Client: My target is a GGDEF domain-containing protein, and my binder is a nanobody.

Target sequence: MTLGRLPPLEAPAQRLRDRWRDESLAAVWLHDGDWYHPAVDALVEGVVEQRDVTGAAERLGRARARLGVGIGEAMDDITCLYAVVGAEVEPQVLRALSVGWVVGNETAPAPVGLVDPWSGLPTLDYLLLRLRETYGEAARQGKDVTATHALVVVDVAVTQVTRFQRLARAAAMGKVMADTFGDGHPMAVVGPGVYAALVPRDVELGARVRELRTAVDRAAEERGVSAVVRRPPRVWVEGLPPSVDDVPALLGASAT

Starting nanobody: QLQLVESGGGLVQPGGSLRLSCEASGSTFSTYLVAWYRQAPGKQRELVAWIIGPDVTGYADSVKGRFTISRDNAKNTVYLQMNSLRPEDTAIYYCAAQGVLRRSGEVHWGKGTPVTVSS

Predicted structure:
Amino acid sequence: MTLGRLPPLEAPAQRLRDRWRDESLAAVWLHDGDWYHPAVDALVEGVVEQRDVTGAAERLGRARARLGVGIGEAMDDITCLYAVVGAEVEPQVLRALSVGWVVGNETAPAPVGLVDPWSGLPTLDYLLLRLRETYGEAARQGKDVTATHALVVVDVAVTQVTRFQRLARAAAMGKVMADTFGDGHPMAVVGPGVYAALVPRDVELGARVRELRTAVDRAAEERGVSAVVRRPPRVWVEGLPPSVDDVPALLGASAT
Amino acid sequence: QLQLVESGGGLVQPGGSLRLSCEASGSTFSTYLVAWYRQAPGKQRELVAWIIGPDVTGYADSVKGRFTISRDNAKNTVYLQMNSLRPEDTAIYYCAAQGVLRRSGEVHWGKGTPVTVSS
């Protein structure tokens, strides 16, 4: 009598996958429609059947990165599978997932949507759409947007930054920008190490720029990225051009 | 070396209850897929219930709603609570275990515990 696998049972792998999904959606995952991928089945089947799952973990990491899922969320998700099984996540599985994620992130389409996944900030394309709305509203109201608004630009770019250093810097700067401007000011990643926010011209603007310089330095030290952040950071107020169509060239010239 | 010992079998009247235990020794049991099988005289061994991790379970259609499998990792034991027993539940009940992670995991069998449901 040989039982290479326990079934003929109900599909244990299928039941385990469903429990993994439920645990992950409760703890980690924001939207259930994009959690599933065939590598999930390969992982669960390999766990039940005592097979090497590192290949499936690598494929899952790649797929997650291509959907814009962050590495932290991808790691927490696979950790949920191990929690459901009653075990600690295996280091070689986390390593394989991470390798796949890096490859998937390198081959992902450029973000043309709303959010840069590394910083969590909106994309330049999103900021440009918000600017078109701002210019259009000002025109309808007979107001001059160049007198009422400006861009605050932050440039912390340095040369010779590795890909992982760039991710760490992006996370740090994303938090600084969100903490400073997150209450309704449009903001974006403009380029590697370059960020912008649309702000009203008011008496607080100079103080806000000074505080931002301090916040950048503090965040760089706290997150261990001082070596890849320009010191001092360049932070300045850029005037808006009369036509919104000139903003991309303005920001491109400023990023150099 | 994982070793499994079943207990709790016996003679019981129809409609009665028994709780079977499968206690493991020689190794940690908590990451094993554990299943109960039964074999009536002259019949093939058939699956009854299984458990993965703390609470992922499954049951044969013939026992759903009457039997409950559970696990107590502190005691290194898996239980089969059998309620509303019927004469057709009469069999030798076997505990089987297999690891579910990337470790060497042959199927381990207990020696069985007899259950007789009879007036």

How does the starting design sit?

Consultant: All structures and outcomes here are computed, with no measured affinities behind them. Numbering runs sequentially along each chain and follows no antibody scheme.

In CDR2, Trp50 rests against the target's Leu9, Pro12 and Arg15, Val56 lies along its Arg15 and Arg19, and Asp55 forms a salt bridge with Arg19. CDR3 sets Val100 and Leu101 against target Val47, while the backbones of Gly99 and Gly105 hydrogen-bond to target Gln50. Framework residues Tyr37 and Leu47 cover the target's Leu6 and Leu9.

Client: What does P54R do in CDR2?

Consultant: It is computed to be favorable, and this variant becomes the parent. Proline grazes target Val84 and Gly86, and arginine only grazes Val84, so the contacts don't explain the gain. Releasing proline's backbone restraint may let the loop settle better.

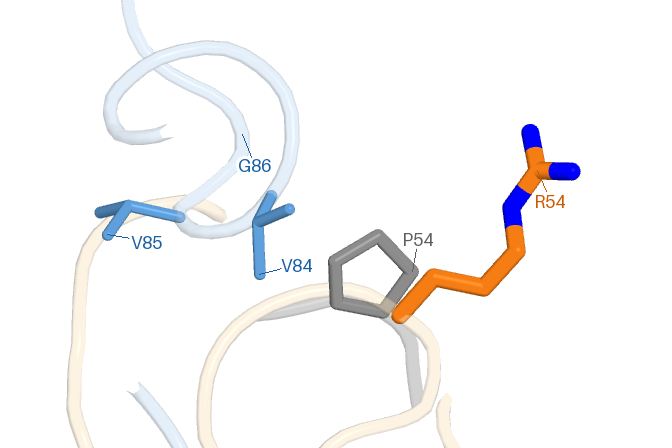
P54R near target Val84, Val85 and Gly86, with the old side chain gray, the new one orange and target residues blue. Each close-up shows one of several predicted models, with close polar atoms joined by dashes; only those that persist from model to model count as bonds in the text.

Client: And R103G in CDR3?

Consultant: This mutation is expected to help and is carried forward. Arg103 leans on target Asp52, whereas glycine makes no lasting contact. The binder's Arg102 now forms a salt bridge with Asp52, so removing one of two adjacent positive charges may free the other to pair.

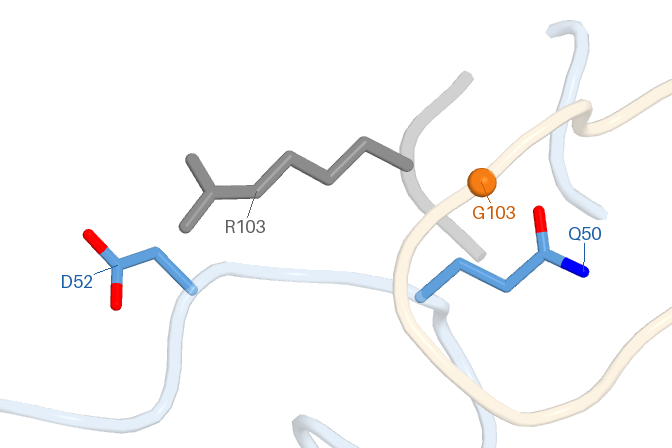
R103G with target Gln50 and Asp52.

Client: What about G53P in CDR2?

Consultant: It is computed to be strongly unfavorable, so the parent stays. Gly53 lightly touches target Val84 and Val85, but the proline variant has no reliably predicted placement. The loop probably needs glycine's small size or backbone freedom.

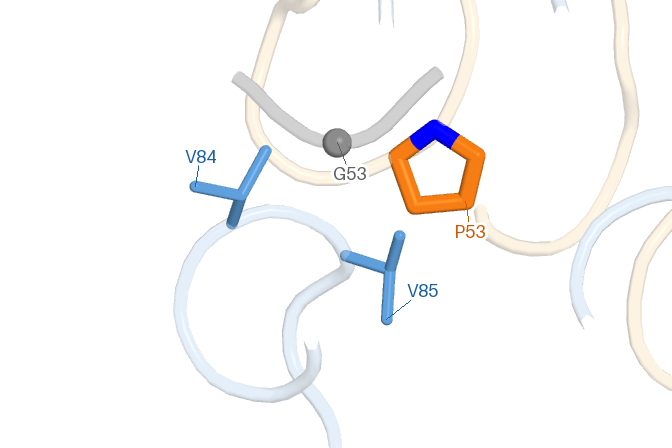
G53P with target Val84 and Val85.

Client: How does G58D fare, further along CDR2?

Consultant: It is computed to be about neutral and isn't kept. Glycine hardly reaches target Arg15, while aspartate lies against it and forms a salt bridge. Other contacts appear too, but the binder's Tyr37 and Gln98 lose hydrogen bonds to the target backbone, so gains and losses may cancel.

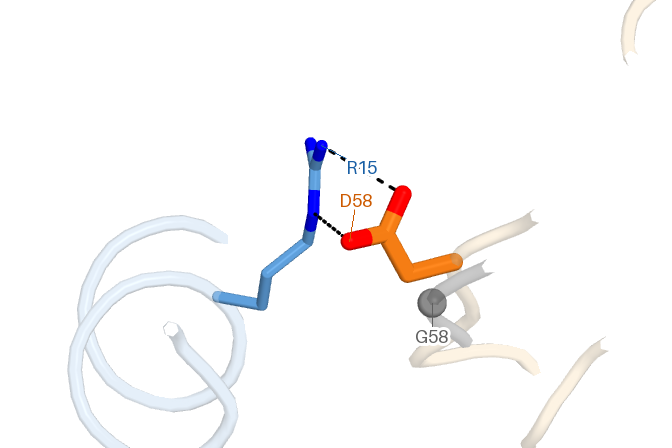
G58D with target Arg15.

Client: What happens with L101I in CDR3?

Consultant: Little change is expected, and leucine stays. The side chain moves from target Tyr82 to Ala87 and Glu90. Binder Val100 gains target Val85, while binder Arg102 loses its salt bridge to Asp52. It looks like an even trade.

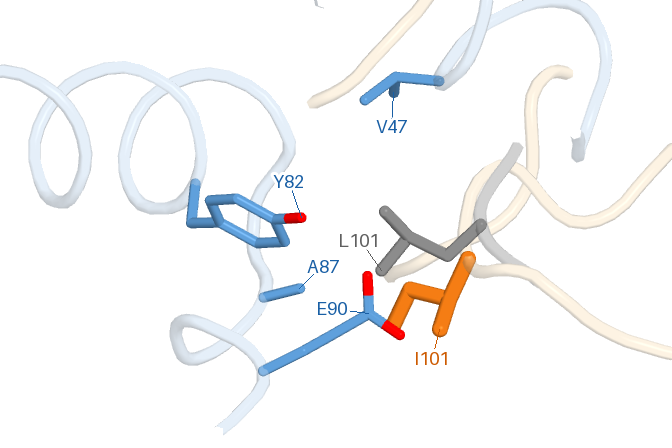
L101I with target Val47, Tyr82, Ala87 and Glu90.

Client: And G58V?

Consultant: That is expected to hurt badly, so Gly58 remains. Valine contacts target Arg15, but despite some new contacts elsewhere, binder Leu33 loses target Leu9, and binder Tyr37 loses both its packing and its hydrogen bond with target Pro7. Since aspartate is tolerated, the trouble may be a branched, nonpolar group that takes up room without pairing with the arginine.

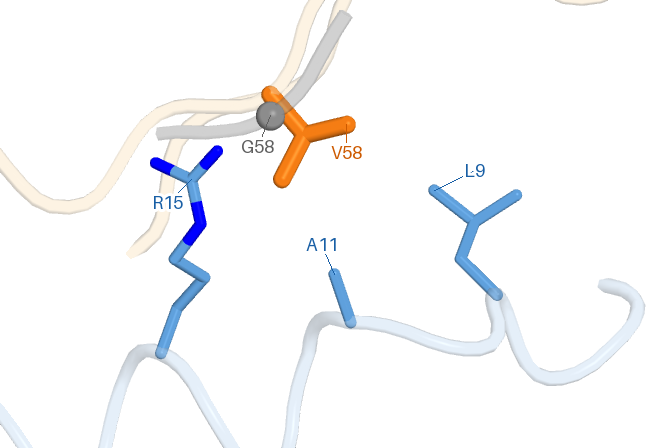
G58V with target Leu9, Ala11 and Arg15.

Client: What does D55E do in the same loop?

Consultant: It is computed to be unfavorable and is dropped. Both acids form the salt bridge with target Arg19, and binder Lys64 even gains one with target Glu10. The contacts leave the loss unexplained, though glutamate's longer, more flexible chain may cost more to hold in place.

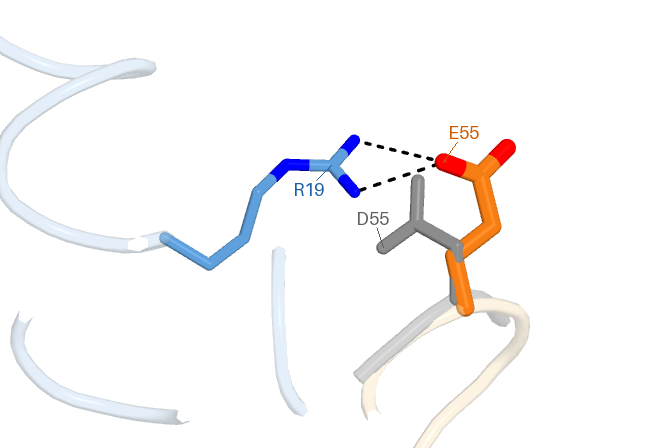
D55E with target Arg19.

Client: How about G105Y in CDR3?

Consultant: Tyrosine is expected to hurt, so the parent keeps glycine. The backbone hydrogen bond to target Gln50 gives way to simple packing against that residue. The bulky ring plausibly keeps the backbone from approaching as it does with glycine.

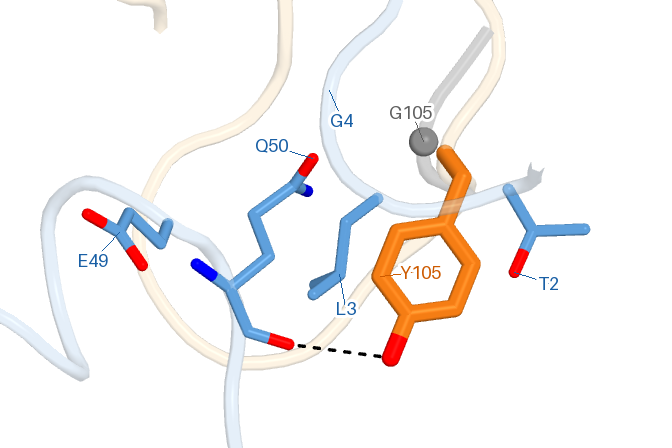
G105Y with target Leu3, Glu49 and Gln50.

Client: And T57I in CDR2?

Consultant: The computed effect is negligible, and threonine stays. Either side chain only brushes target Arg15, and added packing between binder Asp55 and target Arg19 brings no clear benefit. This side chain seems to contribute little.

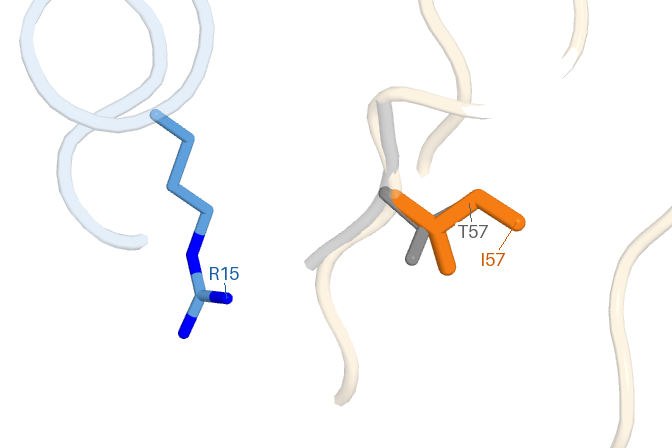
T57I with target Arg15.

Client: What if R54P restores the original proline?

Consultant: The reversal is computed to be unfavorable, so Arg54 stays. Arginine skims target Val84, and proline skims Val84 through Gly86. Some contacts appear elsewhere, but binder Tyr37 loses its hydrogen bond to target Pro7, and binder Val56 loses target Leu16. This suggests that position 54 acts by influencing how other residues sit.

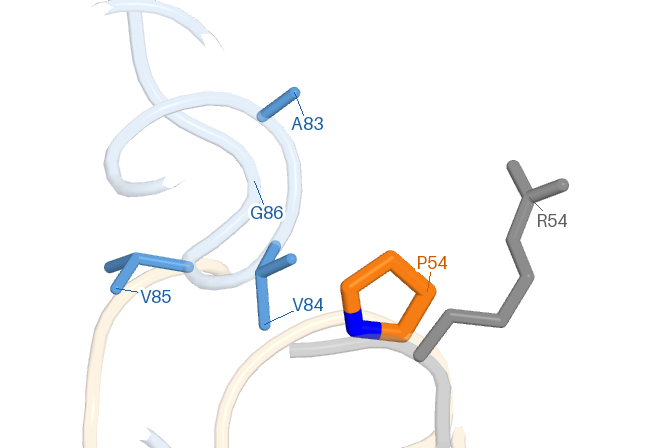
R54P with target Ala83, Val84, Val85 and Gly86.

Client: What about E106P in CDR3?

Consultant: It is expected neither to help nor to hurt, and the parent is unchanged. Both residues make only glancing contact with target Leu3. Unlike position 53, this spot apparently accommodates proline's rigid backbone.

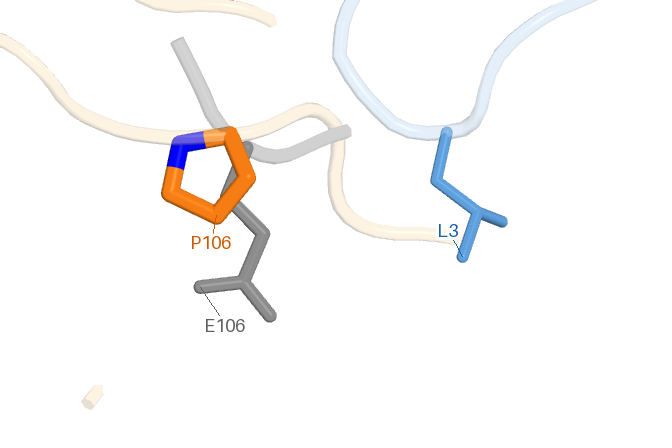
E106P with target Leu3.

Client: How does L33M fare in CDR1?

Consultant: It is expected to hurt and isn't adopted. Leucine sits against target Leu9, whereas methionine turns to target Val48 and Gln50. Binder Val100 also shifts from target Val47 to Val85. Leucine's branched shape probably fits this hydrophobic patch better than a longer, flexible chain.

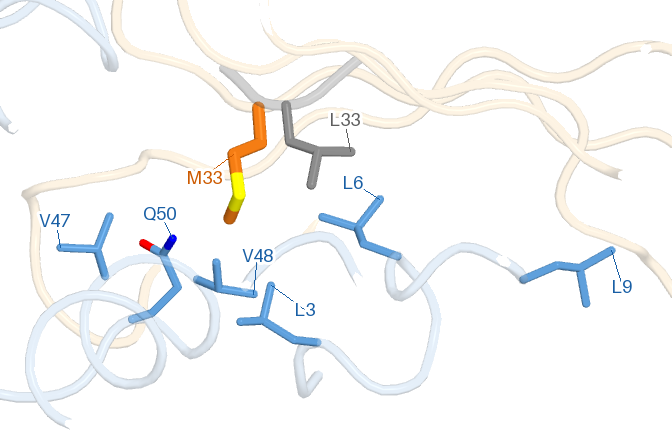
L33M with target Leu9, Val47, Val48 and Gln50.

Client: And V56M in CDR2?

Consultant: This one is computed to be highly unfavorable and is discarded. Valine nestles against target Arg15, Leu16 and Arg19, a helix face where the arginines' carbon stems can offer nonpolar surface. With methionine, no dependable binding arrangement emerges, perhaps because it is too long for the space.

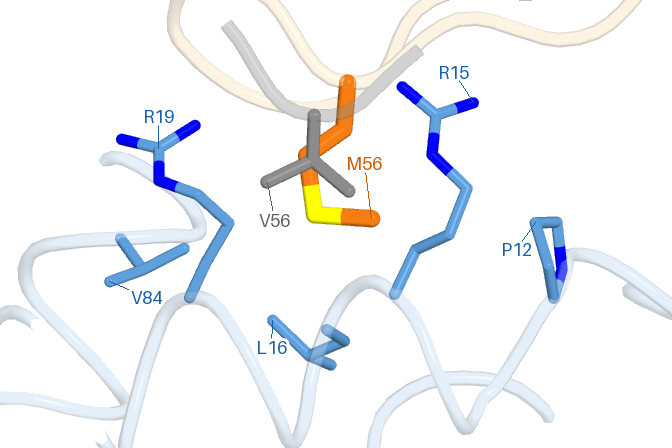
V56M with target Arg15, Leu16 and Arg19.

Client: What about V56I?

Consultant: Isoleucine is also expected to hurt, though less severely, so valine stays. It touches the same three target residues, and binder Val100 gains target Val85, so no lost contact accounts for the result. Together, the two variants suggest a snug site where even one extra carbon is costly.

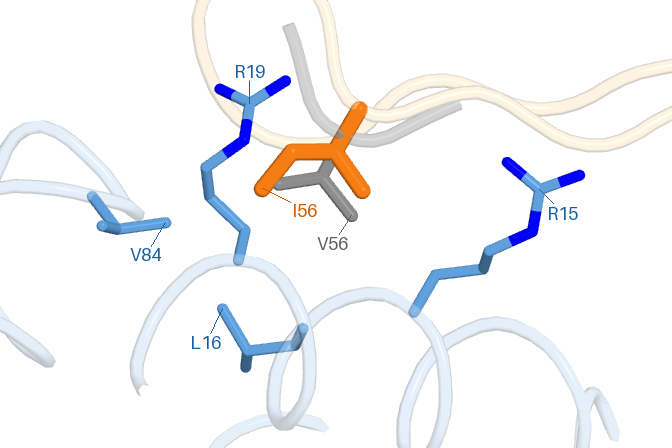
V56I with target Arg15, Leu16, Arg19 and Val84.

Client: What does Q98R do in CDR3?

Consultant: It is computed to be favorable and joins the parent. Glutamine contacts target Leu6 and Gln50 and hydrogen-bonds to the Leu6 backbone. Arginine bonds to the backbone of target Val48 instead. Binder Asp55 adds packing with target Arg19, while binder Arg102 loses its bridge to target Asp52. Arginine's reach and hydrogen-bond donors may suit the Val48 carbonyl, although glutamine bonds to that backbone in the starting design, so this is a partial explanation at best.

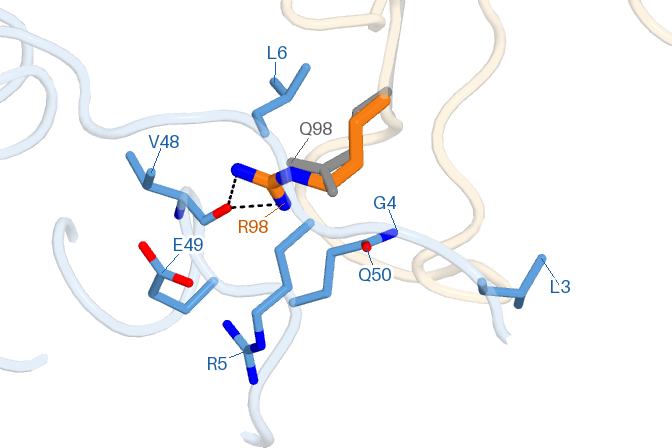
Q98R with target Leu6, Val48, Glu49 and Gln50.

Client: And R102Q in that loop?

Consultant: No real difference is expected, so arginine is retained. In this parent, Arg102 forms a salt bridge with target Glu90. The variant gives that up, but its Gln102 and Gly103 gain backbone hydrogen bonds to target Gln50, which may compensate.

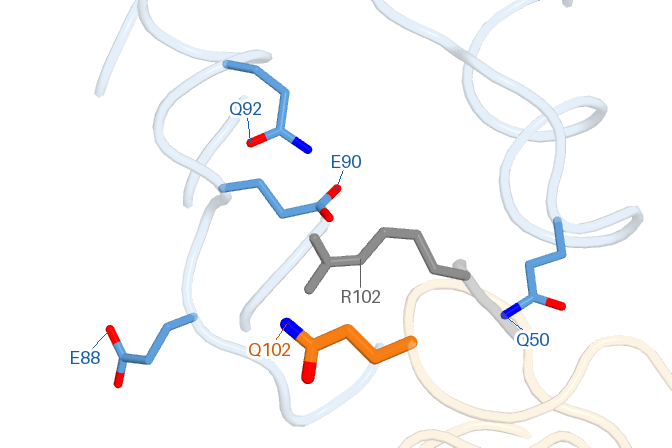
R102Q with target Gln50 and Glu90.

Client: Which design comes out best overall?

Consultant: It is P54R+R103G+Q98R, which is computed to be far more favorable than the start and has a confidently predicted interface.

Final nanobody: QLQLVESGGGLVQPGGSLRLSCEASGSTFSTYLVAWYRQAPGKQRELVAWIIGRDVTGYADSVKGRFTISRDNAKNTVYLQMNSLRPEDTAIYYCAARGVLRGSGEVHWGKGTPVTVSS

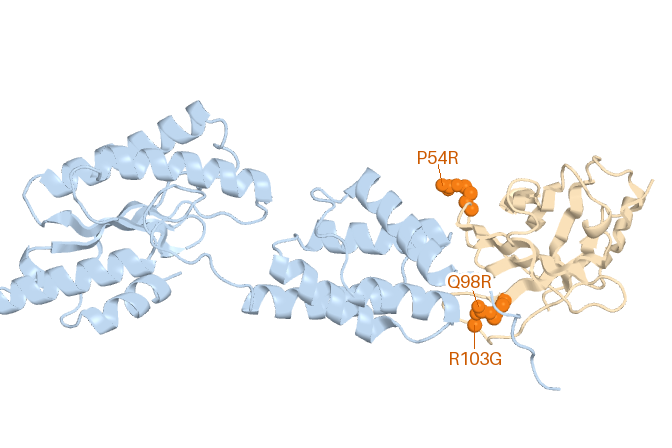
The whole final complex, with the target pale blue, the binder pale orange and the P54R+R103G+Q98R side chains as orange spheres.

Client: So what does this target want from a binder?

Consultant: The predictions favor hydrophobic and aromatic cover for the target's Leu6, Pro7 and Leu9, supplied by binder Leu33, Tyr37, Leu47, Trp50, Val107 and Trp109. Against the target helix bearing Arg15 and Arg19, they favor a compact valine at binder position 56 and a short acid at 55. Nearby, arginine is preferred over proline at 54, despite lying close to the positive Arg19.

In CDR3, they favor Arg98 reaching the target's Val48 backbone, aliphatic residues at 100 and 101 around target Val47, glycine at 103, and Gly105 offering its backbone to target Gln50. Binder positions 57, 101, 102 and 106 each tolerate the one mutation tried.

The changes predicted to hurt are proline at 53 or 54, valine at 58, tyrosine at 105, and longer side chains at 33, 55 or 56. An added salt bridge doesn't reliably improve predicted binding, so judge each new contact alongside what it displaces.